Tuning a minibinder against a phage gp6-like connector protein

The starting design was a 90-residue minibinder that laid its first and fourth helices against a largely helical face of its target, a phage gp6-like head-tail connector protein from Candidatus Saccharibacteria.

Target sequence: MSTDLAEIAIRDGIKLADEIKSATTESQLDELENKIEKYTIFLDNNFSYSNDSLPEDNRFCELSFYIYMALNEKRDHLDYYNANPEITSDGVLDFLDFLDSKKWL

Starting design: SPNELIDYTPEEELELFFELIRAIKKMSVEELRAAAESASESEVGRGKKAVLESYLANGGGINHVVIRDAVRLLNAMKRYGLTVAEALAQ

The two are predicted to dock like this:
Amino acid sequence: MSTDLAEIAIRDGIKLADEIKSATTESQLDELENKIEKYTIFLDNNFSYSNDSLPEDNRFCELSFYIYMALNEKRDHLDYYNANPEITSDGVLDFLDFLDSKKWL
Amino acid sequence: SPNELIDYTPEEELELFFELIRAIKKMSVEELRAAAESASESEVGRGKKAVLESYLANGGGINHVVIRDAVRLLNAMKRYGLTVAEALAQ
Repeated sequence: MSTDLAEIAIRDGIKLADEIKSATTESQLDELENKIEKYTIFLDNNFSYSNDSLPEDNRFCELSFYIYMALNEKRDHLDYYNANPEITSDGVLDFLDFLDSKKWL
Repeated sequence: SPNELIDYTPEEELELFFELIRAIKKMSVEELRAAAESASESEVGRGKKAVLESYLANGGGINHVVIRDAVRLLNAMKRYGLTVAEALAQ
């Protein structure tokens, strides 16, 4: 494959994490949820092994879990992160840590 | 004064997610349909109905829709301090 699917997943994941970090309104987070859904469709199409597998055996399950949790953690604490813009949300950091670990490959 | 809110580490949240999915996978089709049809109108009950219906619609497999709905249910479970068993009973 001329373009590595894992590299695309990393690039697009970092871009989404930056967008979650930069979001300041619930409306922006709602729009981001649509982008995240497209990202998880991409992961499902390219990193899913089998419907018969245990969930921990499907690499896209873990990465999809972490980015949805990052979105939700940002949403749940939006006032705090707006008051402290220098602080990156714990959800975004957890997603980026997992993405960088490459345990999802 | 004790804080009654559940504070999950990322690893605990992932394990709760896997526990939820494994519990759903153990249910028969008849059990899944019955649980979805009897779901309460609460936030947790609606979340349960959604994930069970997504799972049934996907032929009993895990796809991006099932994951989205499972994460939404997990967020409701965290808000109300429910275990997987308690959430699936809503």

From helix 1, the binder's Leu14 and Phe17 rested on the target's Phe65, while Phe18, Ile21, Arg22 and Lys25 lay along the target loop around Pro55. From helix 4, the binder's Ile67, Val71 and Leu74 covered the patch around the target's Ser64, Phe65, Tyr68 and Met69. Beside them, the binder's His64 hydrogen-bonded to the target's Asp44, and its Arg68 and Arg72 formed salt bridges with the target's Glu37 and Glu33.

Every structure and outcome here is a computer model's judgment of the interface, and none was measured at the bench. Each trial applied one or two swaps to the best design so far, called the working design, and was compared with it.

The first trial was F17A, in helix 1, where the binder's Phe17 had leaned on the target's Cys61 and Phe65. Predicted affinity increased greatly, and the swap was kept. Ala17 still touched Phe65, and helix 4 gained contacts: the binder's Ile67 reached the target's Phe65 and Tyr68, and its Ala70 reached Phe65. The bulky ring had probably been crowding the site, and a methyl group let both helices settle around the target's aromatic side chain.

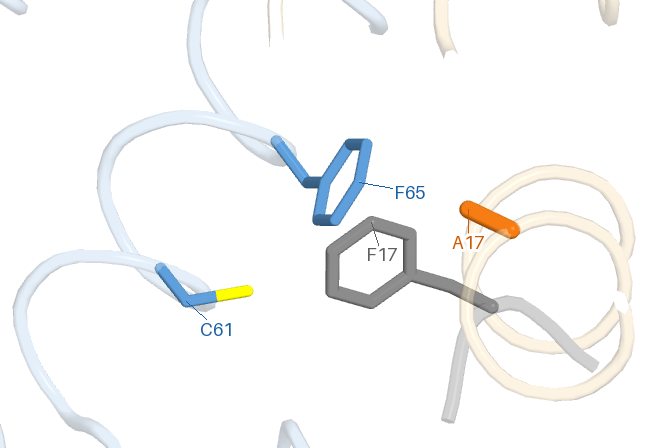
F17A beside the target's Cys61 and Phe65, with the old side chain in gray, the new one in orange and target residues in blue. These views use one predicted model apiece and draw its polar contacts as dashes; only those that persist from model to model count as bonds in the text.

Trial 2 paired L14S with F18W. The binder's Leu14 had sat against the target's Phe65 and Tyr66, and Phe18 against Pro55, Glu56 and Glu62. The calculation strongly disfavored the pair. Ser14 traded the aromatic contacts for a hydrogen bond to Glu62, Trp18 kept Pro55 and Glu56, and the binder shifted, pulling its Ile67 off the target's Phe60 and Tyr68. Lost nonpolar cover at position 14 was a plausible cause, though the larger ring at 18 may have contributed.

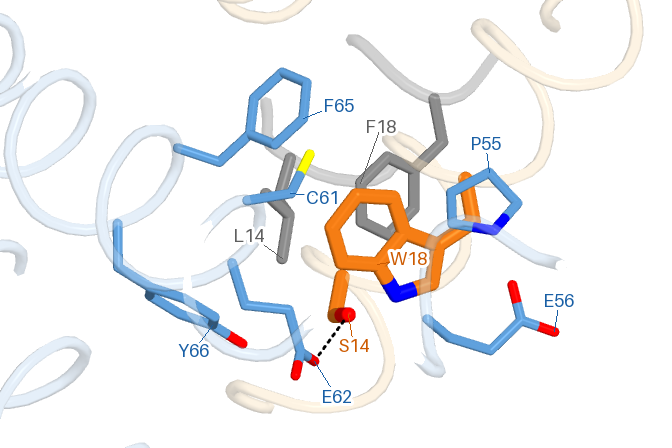
L14S and F18W with the target's Pro55, Glu56, Glu62, Phe65 and Tyr66.

Next came D7Y with R68A. Asp7, in the binder's opening loop, had only grazed the target's His77, while Arg68 in helix 4 had paired with the target's Glu37. Together the swaps were expected to reduce affinity. Tyr7 made fuller contact with His77, but Ala68 had no charge to offer Glu37 and just brushed the target's Tyr68. The missing salt bridge may have outweighed anything the tyrosine added.

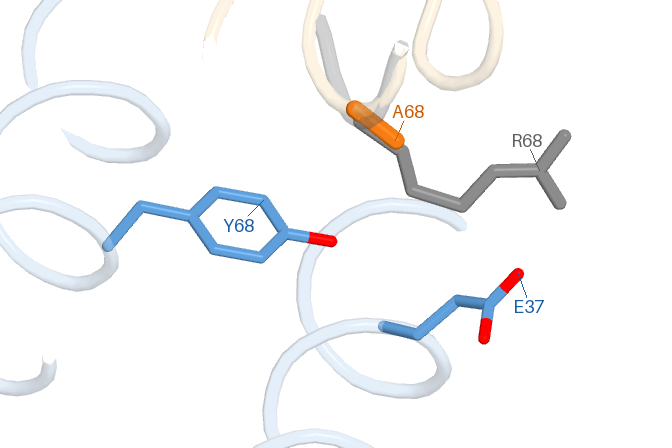
R68A near the target's Glu37 and Tyr68.

Trial 4 made the single swap L14E, replacing the binder leucine that lay on the target's Phe65 and Tyr66. Predicted affinity fell sharply, and the model could no longer place the binder with confidence. Burying a carboxylate against aromatic rings means stripping away its water with little in return. Together with the serine variant, this suggested that position 14 needed a nonpolar side chain.

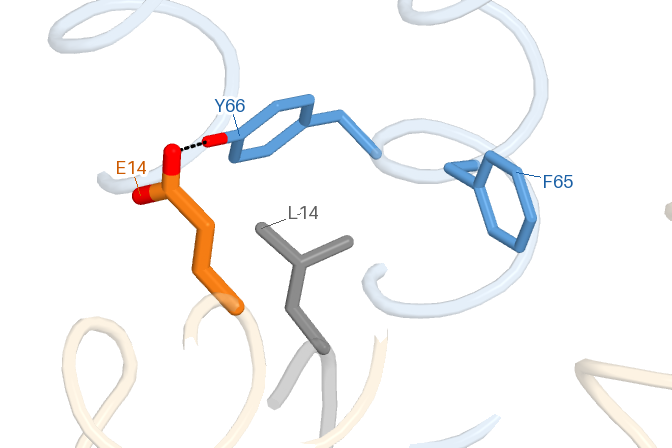
L14E beside the target's Phe65 and Tyr66.

R68G changed only the binder arginine that bridged to the target's Glu37. It was disfavored by the calculation. Like alanine, glycine lost the bridge and hardly reached the target's Tyr68. Glycine also tends to loosen a helix, but the loss of the long, charged side chain was the simpler explanation for both results.

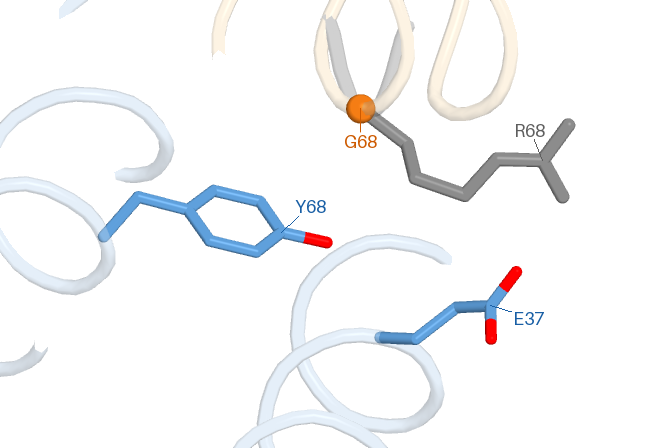
R68G with the target's Glu37 and Tyr68.

Trial 6 replaced two binder lysines through K25F and K78H. Lys25 in helix 1 had hydrogen-bonded to the backbone of the target's Asp52, and Lys78 in helix 4 had formed a salt bridge with the target's Asp76. A large decrease in predicted affinity followed, and no reliable pose emerged. Phenylalanine cannot donate that hydrogen bond and histidine is short and mostly neutral, so either swap could have been responsible.

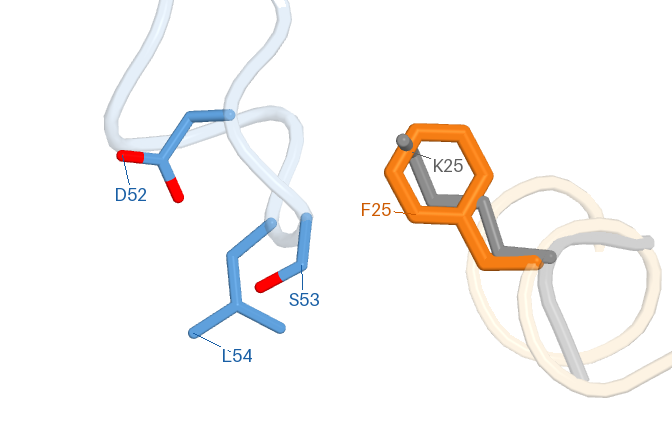
K25F laid onto the earlier design's pose, near the target's Asp52, Ser53 and Leu54.

E11D and R72Q were tried together. The binder's Glu11 in helix 1 had made only glancing contact with the target's Asp94, whereas its Arg72 in helix 4 had paired with the target's Glu33. This variant was expected to reduce affinity substantially. Asp11 skimmed the target's Tyr66, and neutral Gln72 scarcely met Glu33. The broken salt bridge was the likelier cause, although neither swap was tested alone.

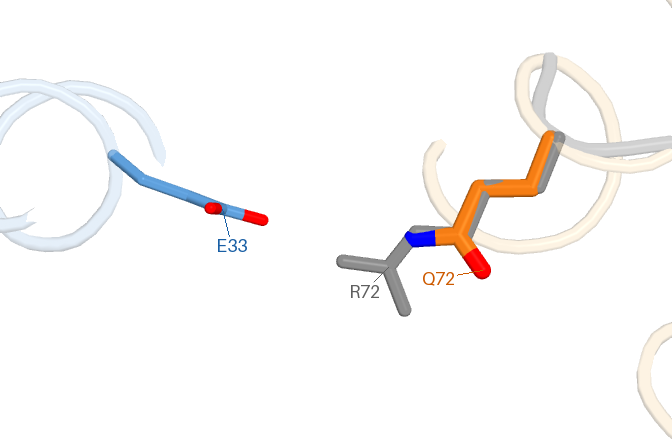
R72Q and the target's Glu33, with the old binder laid onto the new pose.

In trial 8, E13H altered a helix 1 glutamate that rested on the target's Met69. Predicted affinity was essentially unchanged, and the working design stayed as it was. His13 touched Met69 too, and new contacts from the start of the binder chain to the target's His77, Tyr80 and Asp90 brought no clear benefit. The charge at position 13 seemed to matter little.

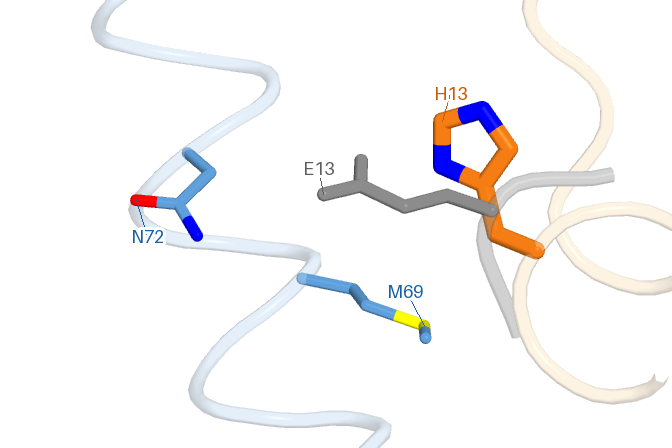
E13H next to the target's Met69 and Asn72.

A17S added a hydroxyl to the binder alanine that touched the target's Phe65. The calculation disfavored it heavily and found no dependable binding position. Serine is only a little larger than alanine, but its hydroxyl needs a hydrogen-bond partner, and it is less comfortable in a helix. Taken with F17A, the result pointed to a spot suited to something both small and nonpolar.

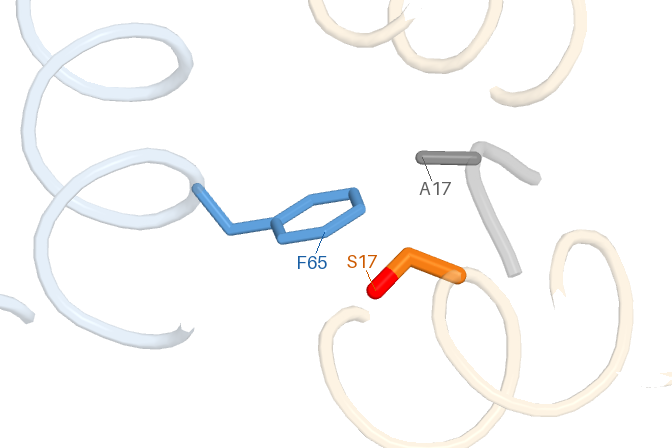
A17S beside the target's Phe65.

Trial 10 was H64R. The binder's His64 in helix 4 had nestled against the target's Thr40, Ile41 and Asp44, hydrogen-bonding to Asp44 through both side chain and backbone. Predicted affinity dropped steeply, and the pose became uncertain. An arginine near an aspartate looks attractive on paper, but this long, flexible side chain probably could not reproduce the compact ring's fit.

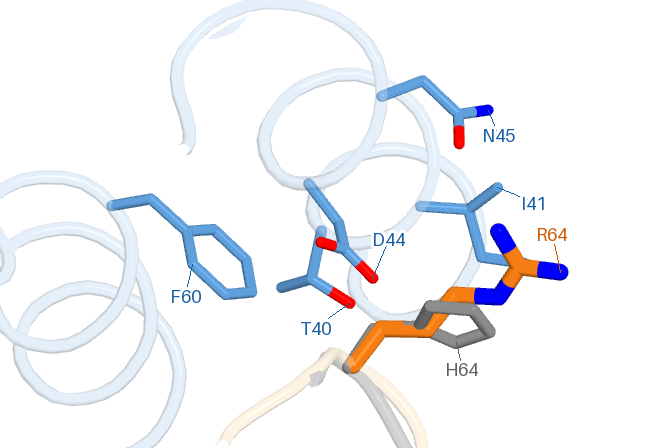
H64R laid onto the earlier design's pose, among the target's Thr40, Ile41 and Asp44.

H64L put a leucine in place of the same binder histidine, with its contacts to the target's Thr40, Ile41 and Asp44. This too was expected to reduce affinity greatly, and the model settled on no trustworthy complex. Leucine is closer to histidine in size, but its side chain cannot hydrogen-bond. The site appeared to need shape and polarity together.

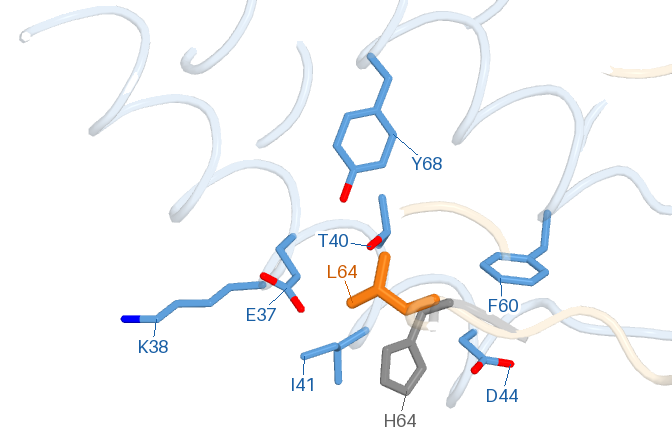
H64L laid onto the earlier design's pose, near the target's Thr40, Ile41 and Asp44.

Trial 12 combined G61K with N75F. The binder's Gly61, in a loop, had just skirted the target's Asn51, and Asn75 in helix 4 had hydrogen-bonded to the target's Asn72. The pair was favored by the calculation and joined F17A in the working design. Lys61 found no lasting partner, while Phe75 spread across the target's Met69, Asn72 and Glu73. The binder's Arg79 also gained a salt bridge to the target's Asp76, though Ile67 left the target's Phe60 and Ala70 left Phe65. The ring's broader contact was a likely source of the gain, but the lysine could also have helped on this acidic target.

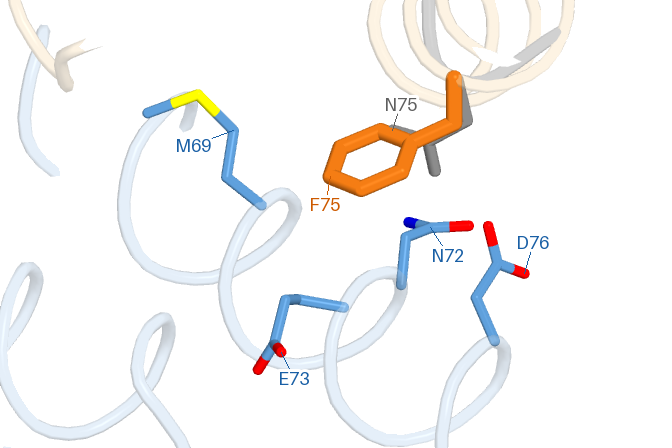
N75F with the target's Met69, Asn72, Glu73 and Asp76, the old binder laid onto the new pose.

H64L was then tried on this updated design, where the binder's His64 touched the target's Glu37, Thr40 and Ile41 and still hydrogen-bonded to Asp44. Once again predicted affinity decreased by a wide margin, with no convincing pose. The new contacts farther along helix 4 apparently could not make up for the histidine.

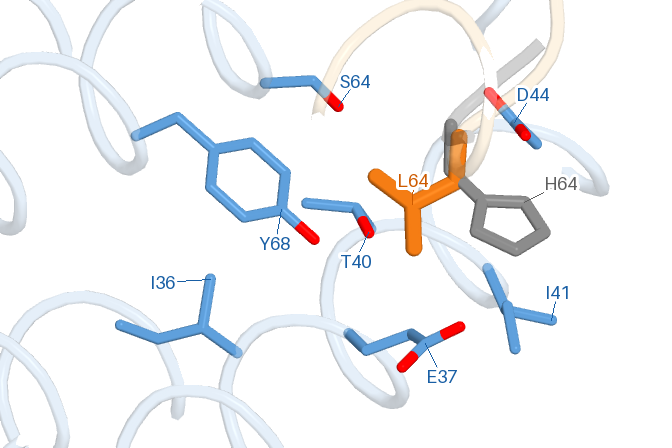
H64L laid onto the earlier design's pose, beside the target's Glu37, Thr40, Ile41 and Asp44.

Trial 14, I67N, changed the helix 4 isoleucine that sat on the target's Ser64 and Phe65. The calculation strongly disfavored it. Asn67 stayed against Phe65 and even hydrogen-bonded to Ser64. A new hydrogen bond mostly replaces one already made with water, so it probably did not repay the loss of hydrophobic surface.

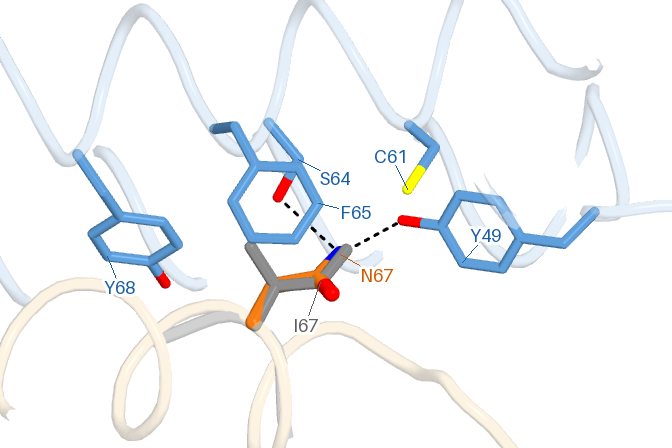
I67N near the target's Ser64, Phe65 and Tyr68.

G60N and F75Y came next. The binder's loop residue Gly60 had lightly touched the target's Asp52, and Phe75 had covered the target's Met69, Asn72 and Glu73. Predicted affinity was much lower. Asn60 held no regular contact, and Tyr75 retained only Asn72. The added hydroxyl may have displaced the ring, or the loop may have needed glycine's flexibility; the trial could not separate the two.

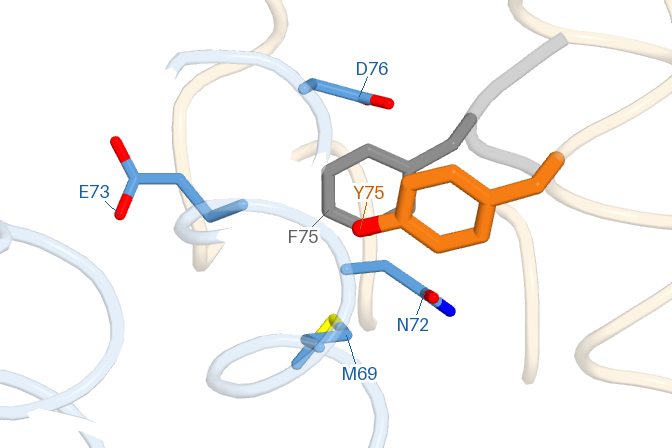
F75Y with the target's Met69, Asn72, Glu73 and Asp76.

Trial 16 was R22Q, at a helix 1 arginine that by now had no consistent contact with the target. The swap was expected to reduce affinity. Gln22 brushed the target's Ser53 and Pro55, while the binder's Leu14 came off the target's Tyr66 and its Phe18 came off Phe65. Direct contacts at position 22 did not explain this, though the arginine may have supplied a longer-range attraction to the acidic target loop.

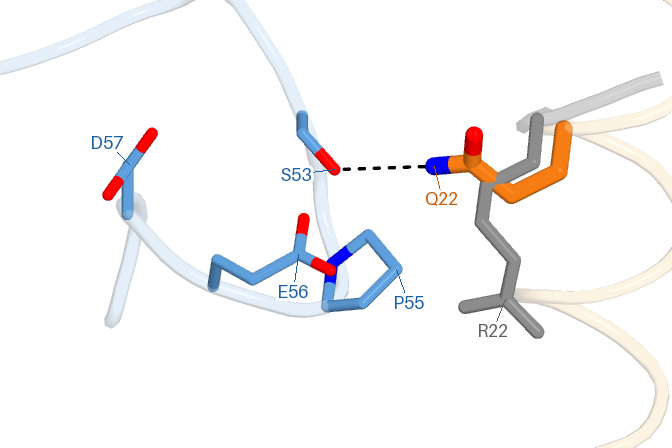
R22Q near the target's Ser53, Pro55, Glu56 and Asp57.

L74A shortened a helix 4 leucine that only just reached the target's Met69. Predicted affinity decreased sharply. Ala74 had no stable contact, the binder moved, and its Val71 lost the target's Phe65 and Tyr68 while its His64 lost Ile41. The leucine's own contact was too slight to account for this, so it may have been supporting the binder's fold or the seating of helix 4.

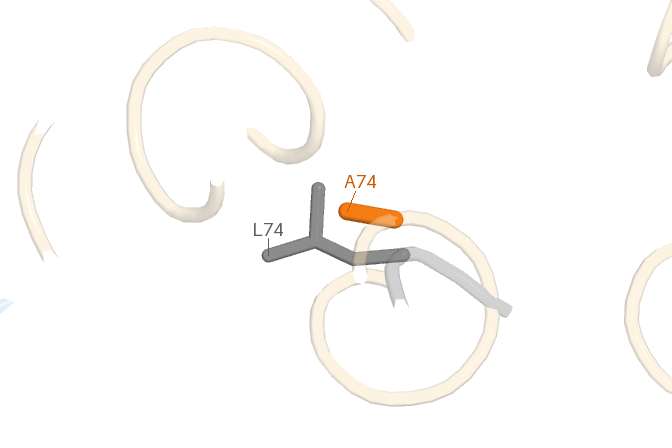
L74A with the old binder laid onto the new pose and no target residue near enough to draw.

Trial 18 joined L14E to V71P. The binder's Leu14 had lain on the target's Phe65 and Tyr66, and Val71 on Phe65, Tyr68, Met69 and Asn72. The pair was heavily disfavored by the calculation, which gave no credible pose. Proline would be expected to disrupt helix 4, but L14E alone had done similar damage earlier, so the proline's share was unknown.

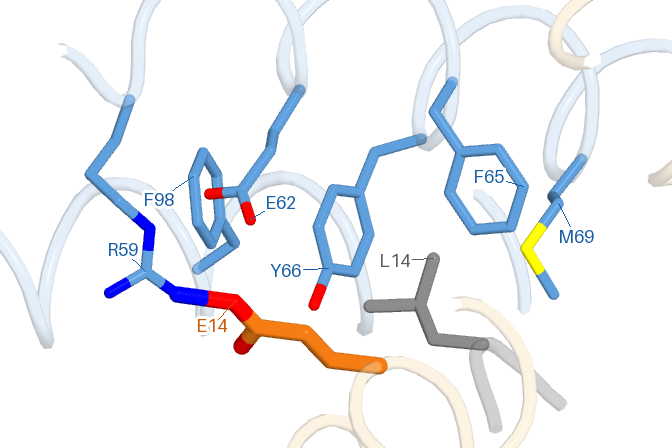
L14E among the target's Glu62, Phe65, Tyr66 and Met69.

R22L was paired with F75M. The binder's Arg22 had lacked a regular partner, while Phe75 had rested on the target's Met69, Asn72 and Glu73. The swaps were expected to reduce affinity by a large amount. Leu22 met the target's Leu54, and Met75, like tyrosine before it, kept only Asn72. As with R22Q, the binder's Leu14 and Phe18 slipped off the target's Tyr66 and Phe65, respectively. Losing the arginine and losing the flat ring may both have counted.

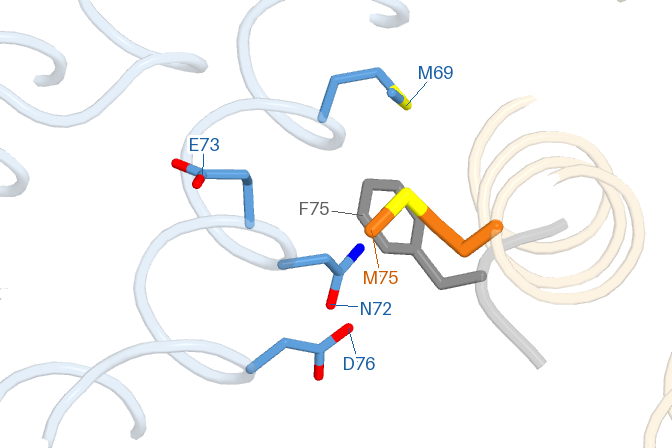
F75M beside the target's Met69, Asn72, Glu73 and Asp76.

The best design overall was the one from trial 12, carrying F17A, G61K and N75F. Its predicted affinity was far above that of the start, and its interface was modelled with confidence.

Final design: SPNELIDYTPEEELELAFELIRAIKKMSVEELRAAAESASESEVGRGKKAVLESYLANGGKINHVVIRDAVRLLFAMKRYGLTVAEALAQ

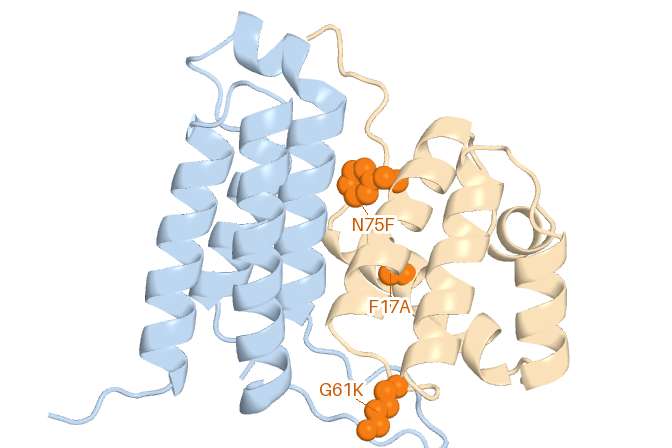
The whole final complex, with the target in pale blue, the binder in pale orange and side chains that differ from the start as orange spheres.

Against this target, the predictions favored a close nonpolar fit around its Phe65, with leucine at binder position 14, a small alanine at 17 and isoleucine at 67. The binder's Phe18 and Val71 completed that cover, though neither was varied alone. Next to this patch, the calculation favored histidine at binder position 64, bonded to the target's Asp44, and the best design had phenylalanine at 75 over the target's Met69, Asn72 and Glu73, a residue only ever changed alongside another.

Around the acidic rim, the predictions favored keeping the binder's arginines at 22, 68 and probably 72, while position 13 accepted either glutamate or histidine. They argued against a bulky ring at 17, polar or charged side chains at 14, 17 and 67, and replacing His64 with arginine or leucine. They also argued against trimming a residue such as the binder's Leu74 merely because it made little contact with the target.